Swaps in a minibinder against bacterial ribonuclease P protein

Target, the protein component of bacterial ribonuclease P: MNAGFPRSSRLLRGSDFERVMRLGRKAYSPNLIVFTSPNDLEHPRLGLAVGRRVGHAACRNRWKRLIREVFRLHLQHRLPPIDIVVAVRAAEGRVRKGRASPTEKLPMRKASGLASVKTELINAIKRVAAFQSISKE

Starting binder: QDMSDEELERILEEEISVSEALERAPEFEYEEELDEEDRSGMIRATLLFVLAVDEYGGYREMLSENDLERLADIFDRLVRARQ

All structures and binding effects here are model predictions, and experiments might show something different.

1. The predicted binding verdict on E20M/E27R/M42L/F49L was much worse than on the starting design, with no reliable pose. Binder Glu27 had formed salt bridges with target Arg60 and Lys64, so an arginine there probably turned attraction into repulsion. Binder Met42 and Phe49 had also packed against the target, while Glu20 had no steady contact, and the blame could not be assigned to one swap.

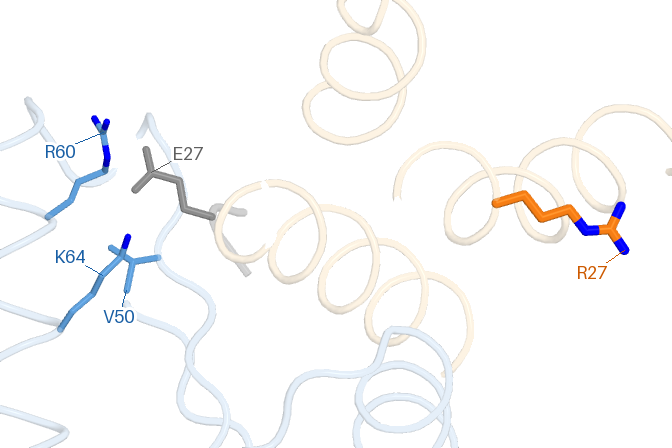
E27R, overlaid on the earlier pose, near target Val50, Arg60 and Lys64, with the old side chain gray, the new one orange and target residues blue. The close-ups each come from a single predicted structure, whose polar contacts are dashed; only those that persist from model to model count as bonds in the text.

2. With E15K/P26L/E31Q/L68I, predicted affinity for the target worsened, and the docking became uncertain. Binder Glu15 had made no lasting contact, but Pro26 had rested on target Ala49, Glu31 had paired with target Arg7, and Leu68 had lain against target Glu18. Glutamine cannot keep a salt bridge, which was one plausible cost.

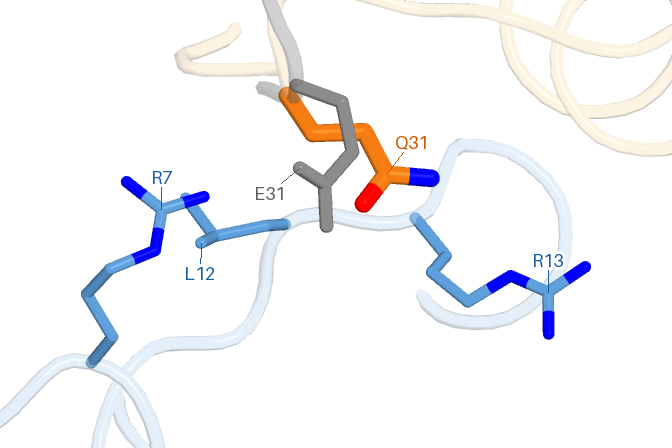
E31Q with target Arg7, Leu12 and Arg13.

3. E55R was predicted to disfavor complex formation, and the binder could not be placed with confidence. Binder Glu55 had no steady partner, so no lost contact explained this. Adding positive charge near such a basic target may have been enough.

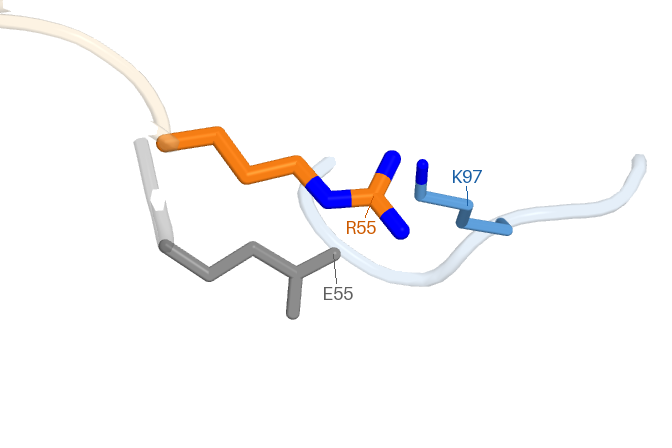
E55R, overlaid on the earlier pose, near target Lys97.

4. The computed change in binding for Y30H was a large increase, and this variant became the baseline. Tyrosine and histidine alike only grazed target Leu12. Elsewhere, binder Glu31 gained packing on Leu12 and Glu69 on target Arg22, while binder Arg60, Glu65 and Leu68 each gave up an interaction. The smaller ring may have let the loop settle, but the contacts did not account for so large a gain.

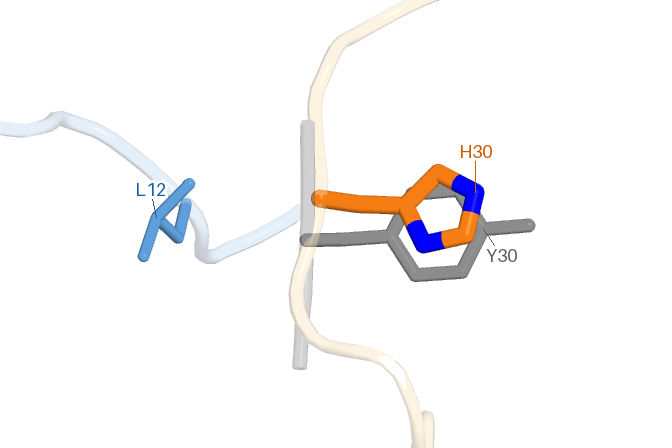
Y30H beside target Leu12.

5. For F28I, the predicted verdict was steady binding, and the baseline stayed. Isoleucine packed on target Phe17 and Ala49 just as the binder's phenylalanine had, suggesting that this patch needed hydrophobic bulk without requiring a ring.

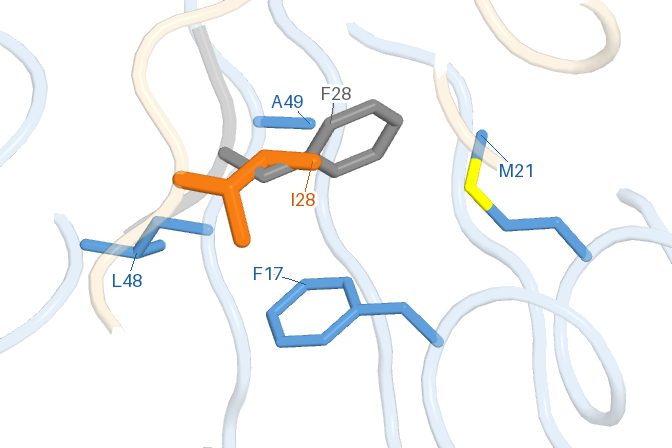
F28I among target Phe17, Met21, Leu48 and Ala49.

6. Modelled affinity fell sharply with A25R/E29R/E31L/E37Q, which had no convincing pose. Binder Ala25 and Glu37 had been marginal to the interface, whereas Glu29 and Glu31 had paired with target Arg68 and Arg7, and both had backbone hydrogen bonds to the target. Reversing one charge and removing the other probably unfastened this loop.

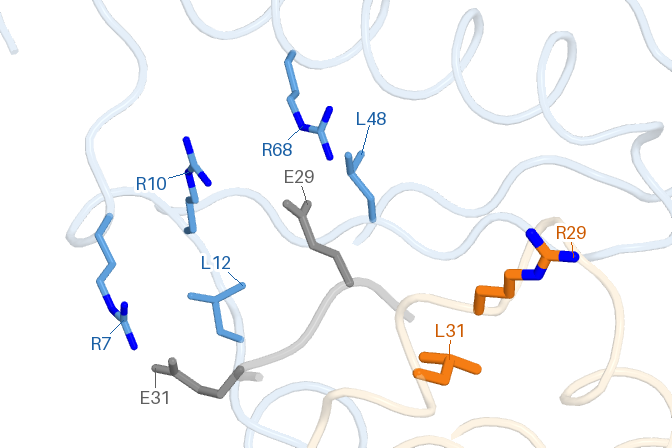
E29R and E31L, overlaid on the earlier pose, with target Arg7, Arg10, Leu12, Leu48 and Arg68.

7. F49V was expected to disfavor the complex. Phe49, on the binder's third helix, had packed against target Met21 and Ala87. Valine kept Met21 and touched target Ala49 but no longer reached Ala87, so it probably underfilled this hydrophobic site.

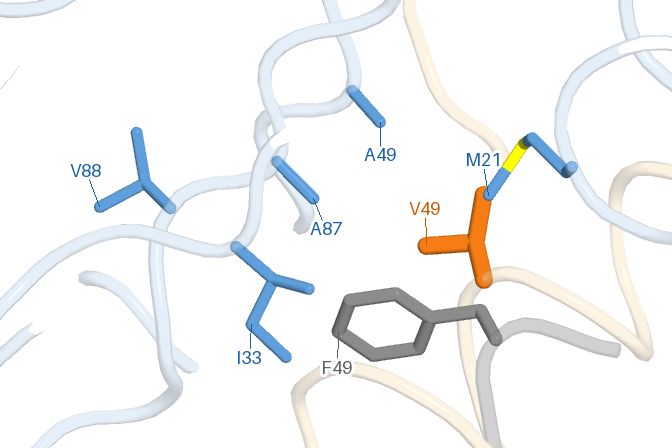
F49V among target Met21, Ile33, Ala49, Ala87 and Val88.

8. The predicted effect of E27M on binding was a decrease. The binder's methionine preserved the backbone hydrogen bond with target Val50 and packed on target Arg60, but the salt bridge to target Lys64 was gone. Packing apparently could not replace the negative charge.

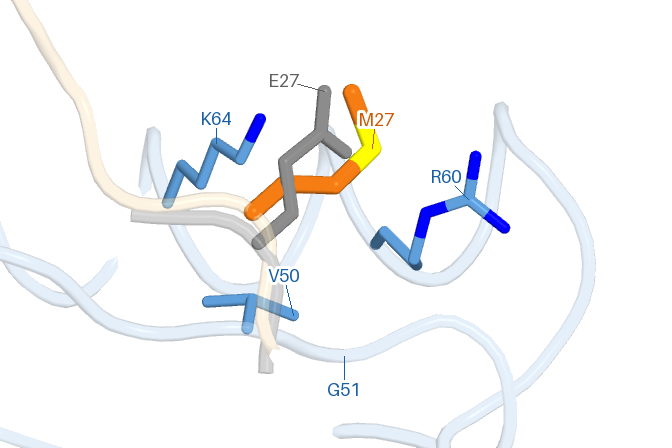
E27M with target Val50, Gly51, Arg60 and Lys64.

9. The verdict on E29F/E37I/R44E/L48A was far weaker predicted binding, without a dependable pose. Binder Glu29 lost the charge that had paired with target Arg68, and Arg44, formerly bridged to target Glu18, became an acid itself. Alanine also removed most of binder Leu48, which had covered target Glu18, Met21 and Arg22. Any of these could have mattered, while binder Glu37 had been only peripheral.

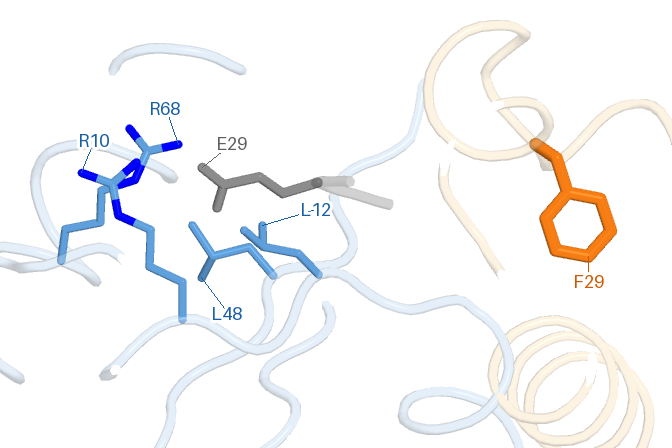
E29F, overlaid on the earlier pose, with target Arg10, Leu12, Leu48 and Arg68.

10. With M42F, predicted affinity improved, and the swap was carried into the baseline. Binder Met42 had lain on target Gly14 and Phe17, and phenylalanine kept both while adding Arg13. Glycine leaves the surface of a helix exposed, and a broad, flat ring probably covered it better.

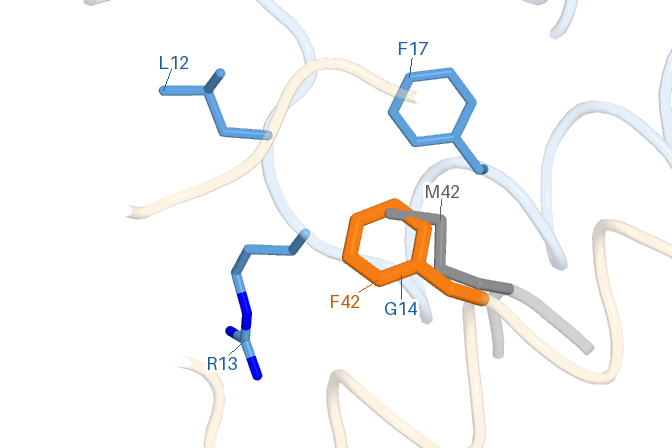
M42F against target Leu12, Arg13, Gly14 and Phe17.

11. E29D/R44K/A52F/E69R was predicted to favor complex formation, and all four swaps joined the baseline. Binder Phe52 reached target Lys26 as well as Phe35, which alanine had already touched. Asp29 kept the salt bridge to target Arg68 but let go of Arg10 and Leu12. Lys44 still packed on target Glu18, and Arg69 on target Arg22, though without the former salt bridge. Nearby, binder Val53 gained target Phe35 and Ala87, and Glu55 traded target Val95 for a salt bridge with Arg89, while binder Arg60 lost a hydrogen bond and moved away from the like charge of Lys26. Better packing may have outweighed the losses, but no swap could be credited alone.

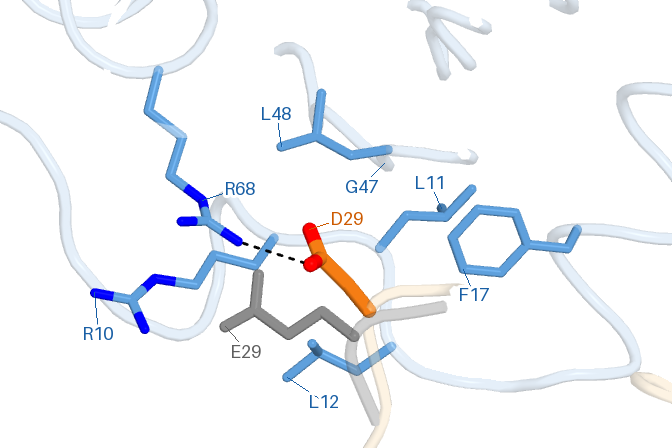
E29D with target Arg10, Leu11, Leu12, Phe17, Gly47, Leu48 and Arg68.

12. The computed binding change for E27F/L48F/F52W/E65I was a large decrease, and no clear docking emerged. Binder Glu27 had been bridged to target Arg60 and Lys64, and Glu65 to target Arg22, and neither replacement could pair that way. The larger side chains at binder positions 48 and 52 may also have crowded the surface around target Met21 and Phe35.

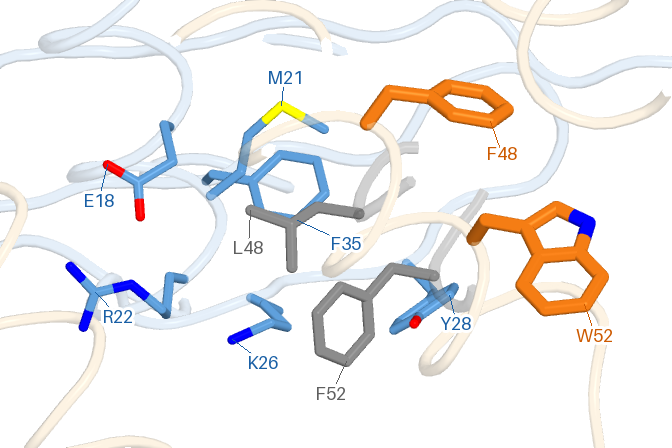
L48F and F52W, overlaid on the earlier pose, with target Glu18, Met21, Arg22, Lys26, Tyr28 and Phe35.

13. On L48E, the predicted verdict was much worse binding, with the pose left in doubt. Binder Leu48 had packed on target Met21 and against Glu18 and Arg22. Glutamate might in principle pair with that arginine, but it probably brought a charge into a greasy contact, right beside another acid.

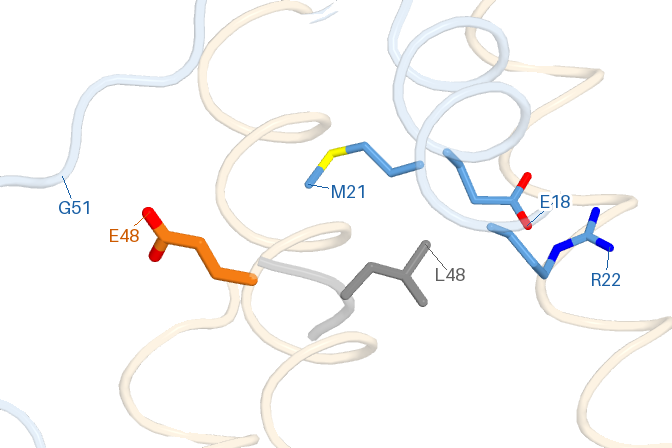
L48E, overlaid on the earlier pose, with target Glu18, Met21, Arg22 and Gly51.

14. Expected affinity dropped steeply with R24V/F42V/K44A/A45H, and no trustworthy pose remained. Valine removed binder Arg24's like-charge contact with target Arg53, but also the useful ring at position 42, and alanine cut back Lys44's reach toward target Glu18. Binder Ala45 had sat directly on target Phe17, where histidine may not have fitted. These effects could not be separated.

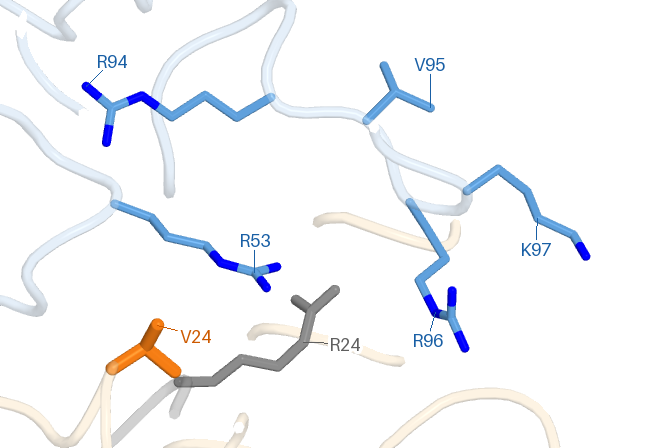
R24V with target Arg53, Arg94, Val95, Arg96 and Lys97.

15. F52E was predicted to work against complex formation. The binder's glutamate made a salt bridge with target Lys26 but gave up the ring's packing on Lys26 and Phe35. Binder Arg60 gained hydrogen bonds to the target backbone, while Glu55 lost its bridge to target Arg89 and the packing around target Arg22 rearranged. The new ion pair seemed to be worth less than the aromatic contact.

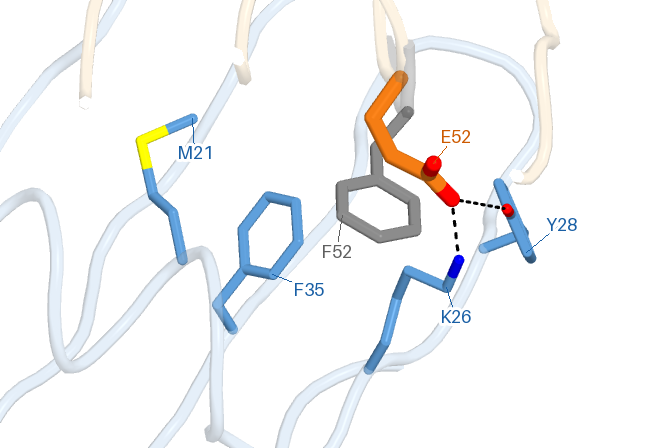
F52E with target Met21, Lys26, Tyr28 and Phe35.

16. For Y56F, there was essentially no computed change in binding, and the baseline kept its tyrosine. Neither side chain held a steady contact with the target, so the hydroxyl appeared dispensable.

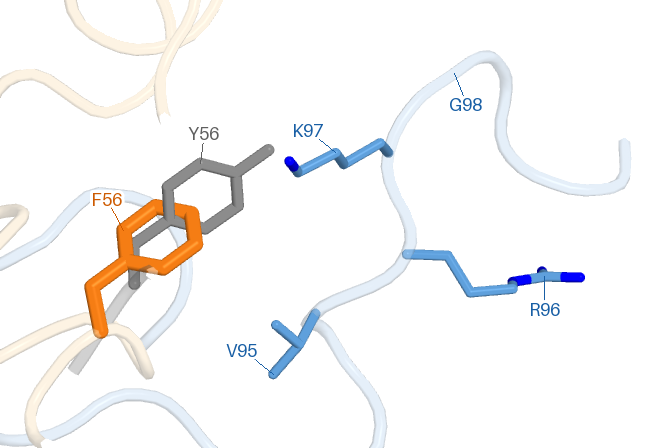
Y56F near target Val95, Arg96, Lys97 and Gly98.

17. The predicted verdict on P26M/H30I/D38Q/Y56W was far poorer binding, with no well-defined pose. Binder Asp38 had formed a salt bridge with target Arg13 and a hydrogen bond to the Gly14 backbone, and neutral glutamine probably weakened that anchor. The variant also replaced binder Pro26, which had rested on target Ala49, and the previously beneficial His30, so the cause remained open. Binder Tyr56 had had no stable partner.

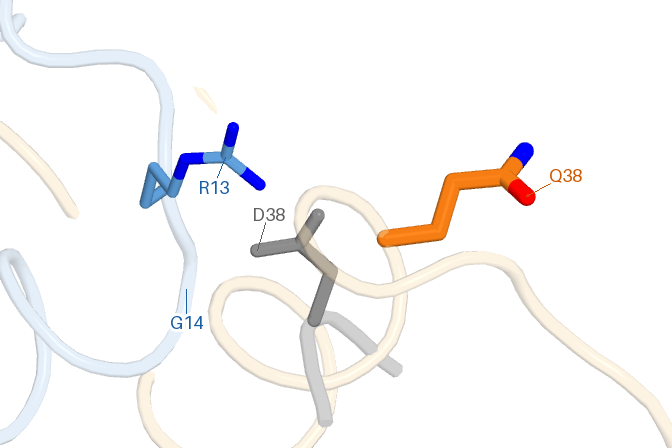
D38Q, overlaid on the earlier pose, with target Arg13 and Gly14.

18. With F28P, modelled affinity worsened greatly, and the binder's placement became unreliable. Isoleucine had been tolerated at this binder position, but proline offers less bulk to target Phe17 and Ala49 and constrains the backbone. It may have distorted the stretch where neighboring Glu27 hydrogen-bonded to target Val50.

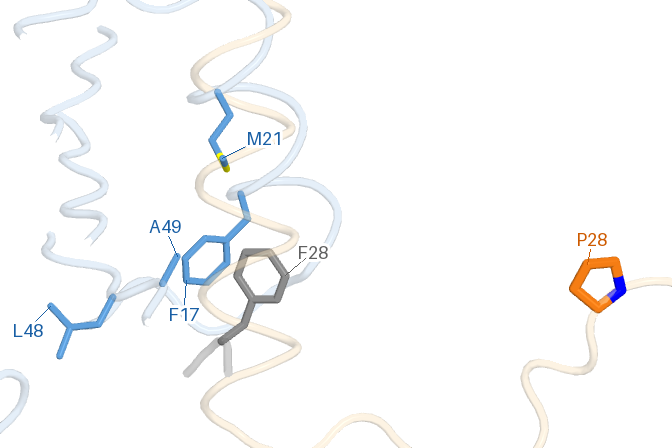
F28P, overlaid on the earlier pose, with target Phe17, Met21, Leu48 and Ala49.

19. E31T was predicted to disfavor the complex strongly. Binder Glu31 had paired with target Arg7 and packed on Leu12, whereas the short, neutral threonine held no lasting contact. The pose shifted, and binder Glu65 lost its salt bridge with target Arg22, suggesting that Glu31 had helped position the whole binder.

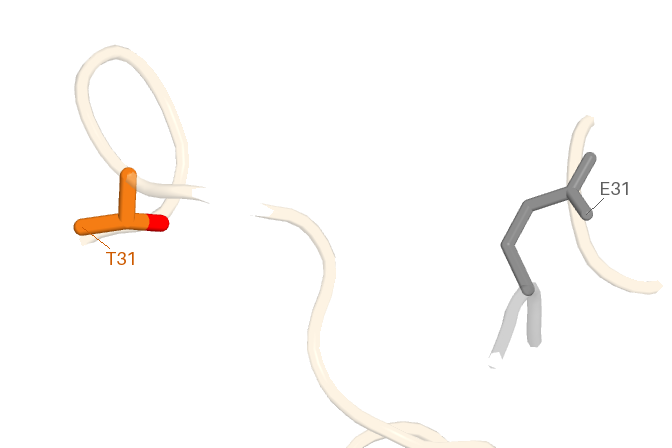
E31T, with the old binder overlaid on the new pose and no target residue close enough to draw.

The best design overall was variant 11, carrying E29D/Y30H/M42F/R44K/A52F/E69R. Its predicted binding was far better than that of the start, and its interface was modelled with confidence.

Final binder: QDMSDEELERILEEEISVSEALERAPEFDHEEELDEEDRSGFIKATLLFVLFVDEYGGYREMLSENDLRRLADIFDRLVRARQ

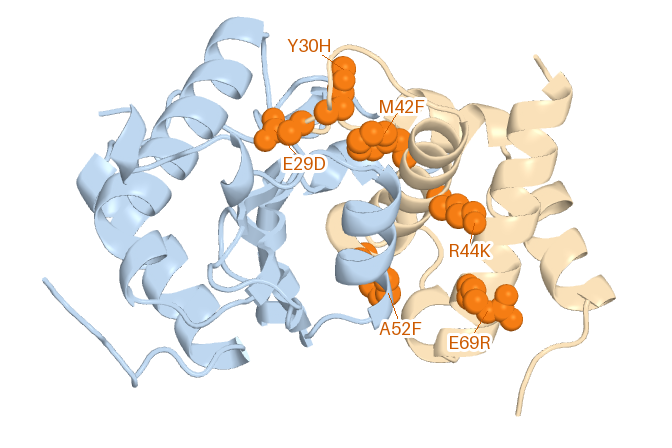
The whole final complex, with the target pale blue, the binder pale orange and side chains that differ from the start as orange spheres.

Against this target, the predictions favored an acidic loop alongside a hydrophobic helix face. In the loop, binder Glu27 paired with target Arg60 and Lys64, Asp29 with Arg68, and Glu31 with Arg7, and single swaps supported keeping the acids at 27 and 31. Binder position 28 took phenylalanine or isoleucine against target Phe17 and Ala49. Histidine was much preferred to tyrosine at 30, for reasons the contacts left unclear.

On the helix, the predictions favored binder Phe42 over target Gly14 and Phe17, Leu48 and Phe49 around target Met21, and Phe52 against target Lys26 and Phe35. Binder Ala45 and Val53 completed that face, with Asp38, Glu55 and Glu65 pairing with target arginines at its edges, though only Glu55 among these was ever swapped alone.

The changes to avoid, by the same predictions, were neutralizing the acids at binder positions 27 and 31, or placing proline at 28, a small side chain like valine at 49 or arginine at 55. Although the target is rich in positive charge, glutamate was also disfavored at 48 and 52, where hydrophobic packing appeared to count for more.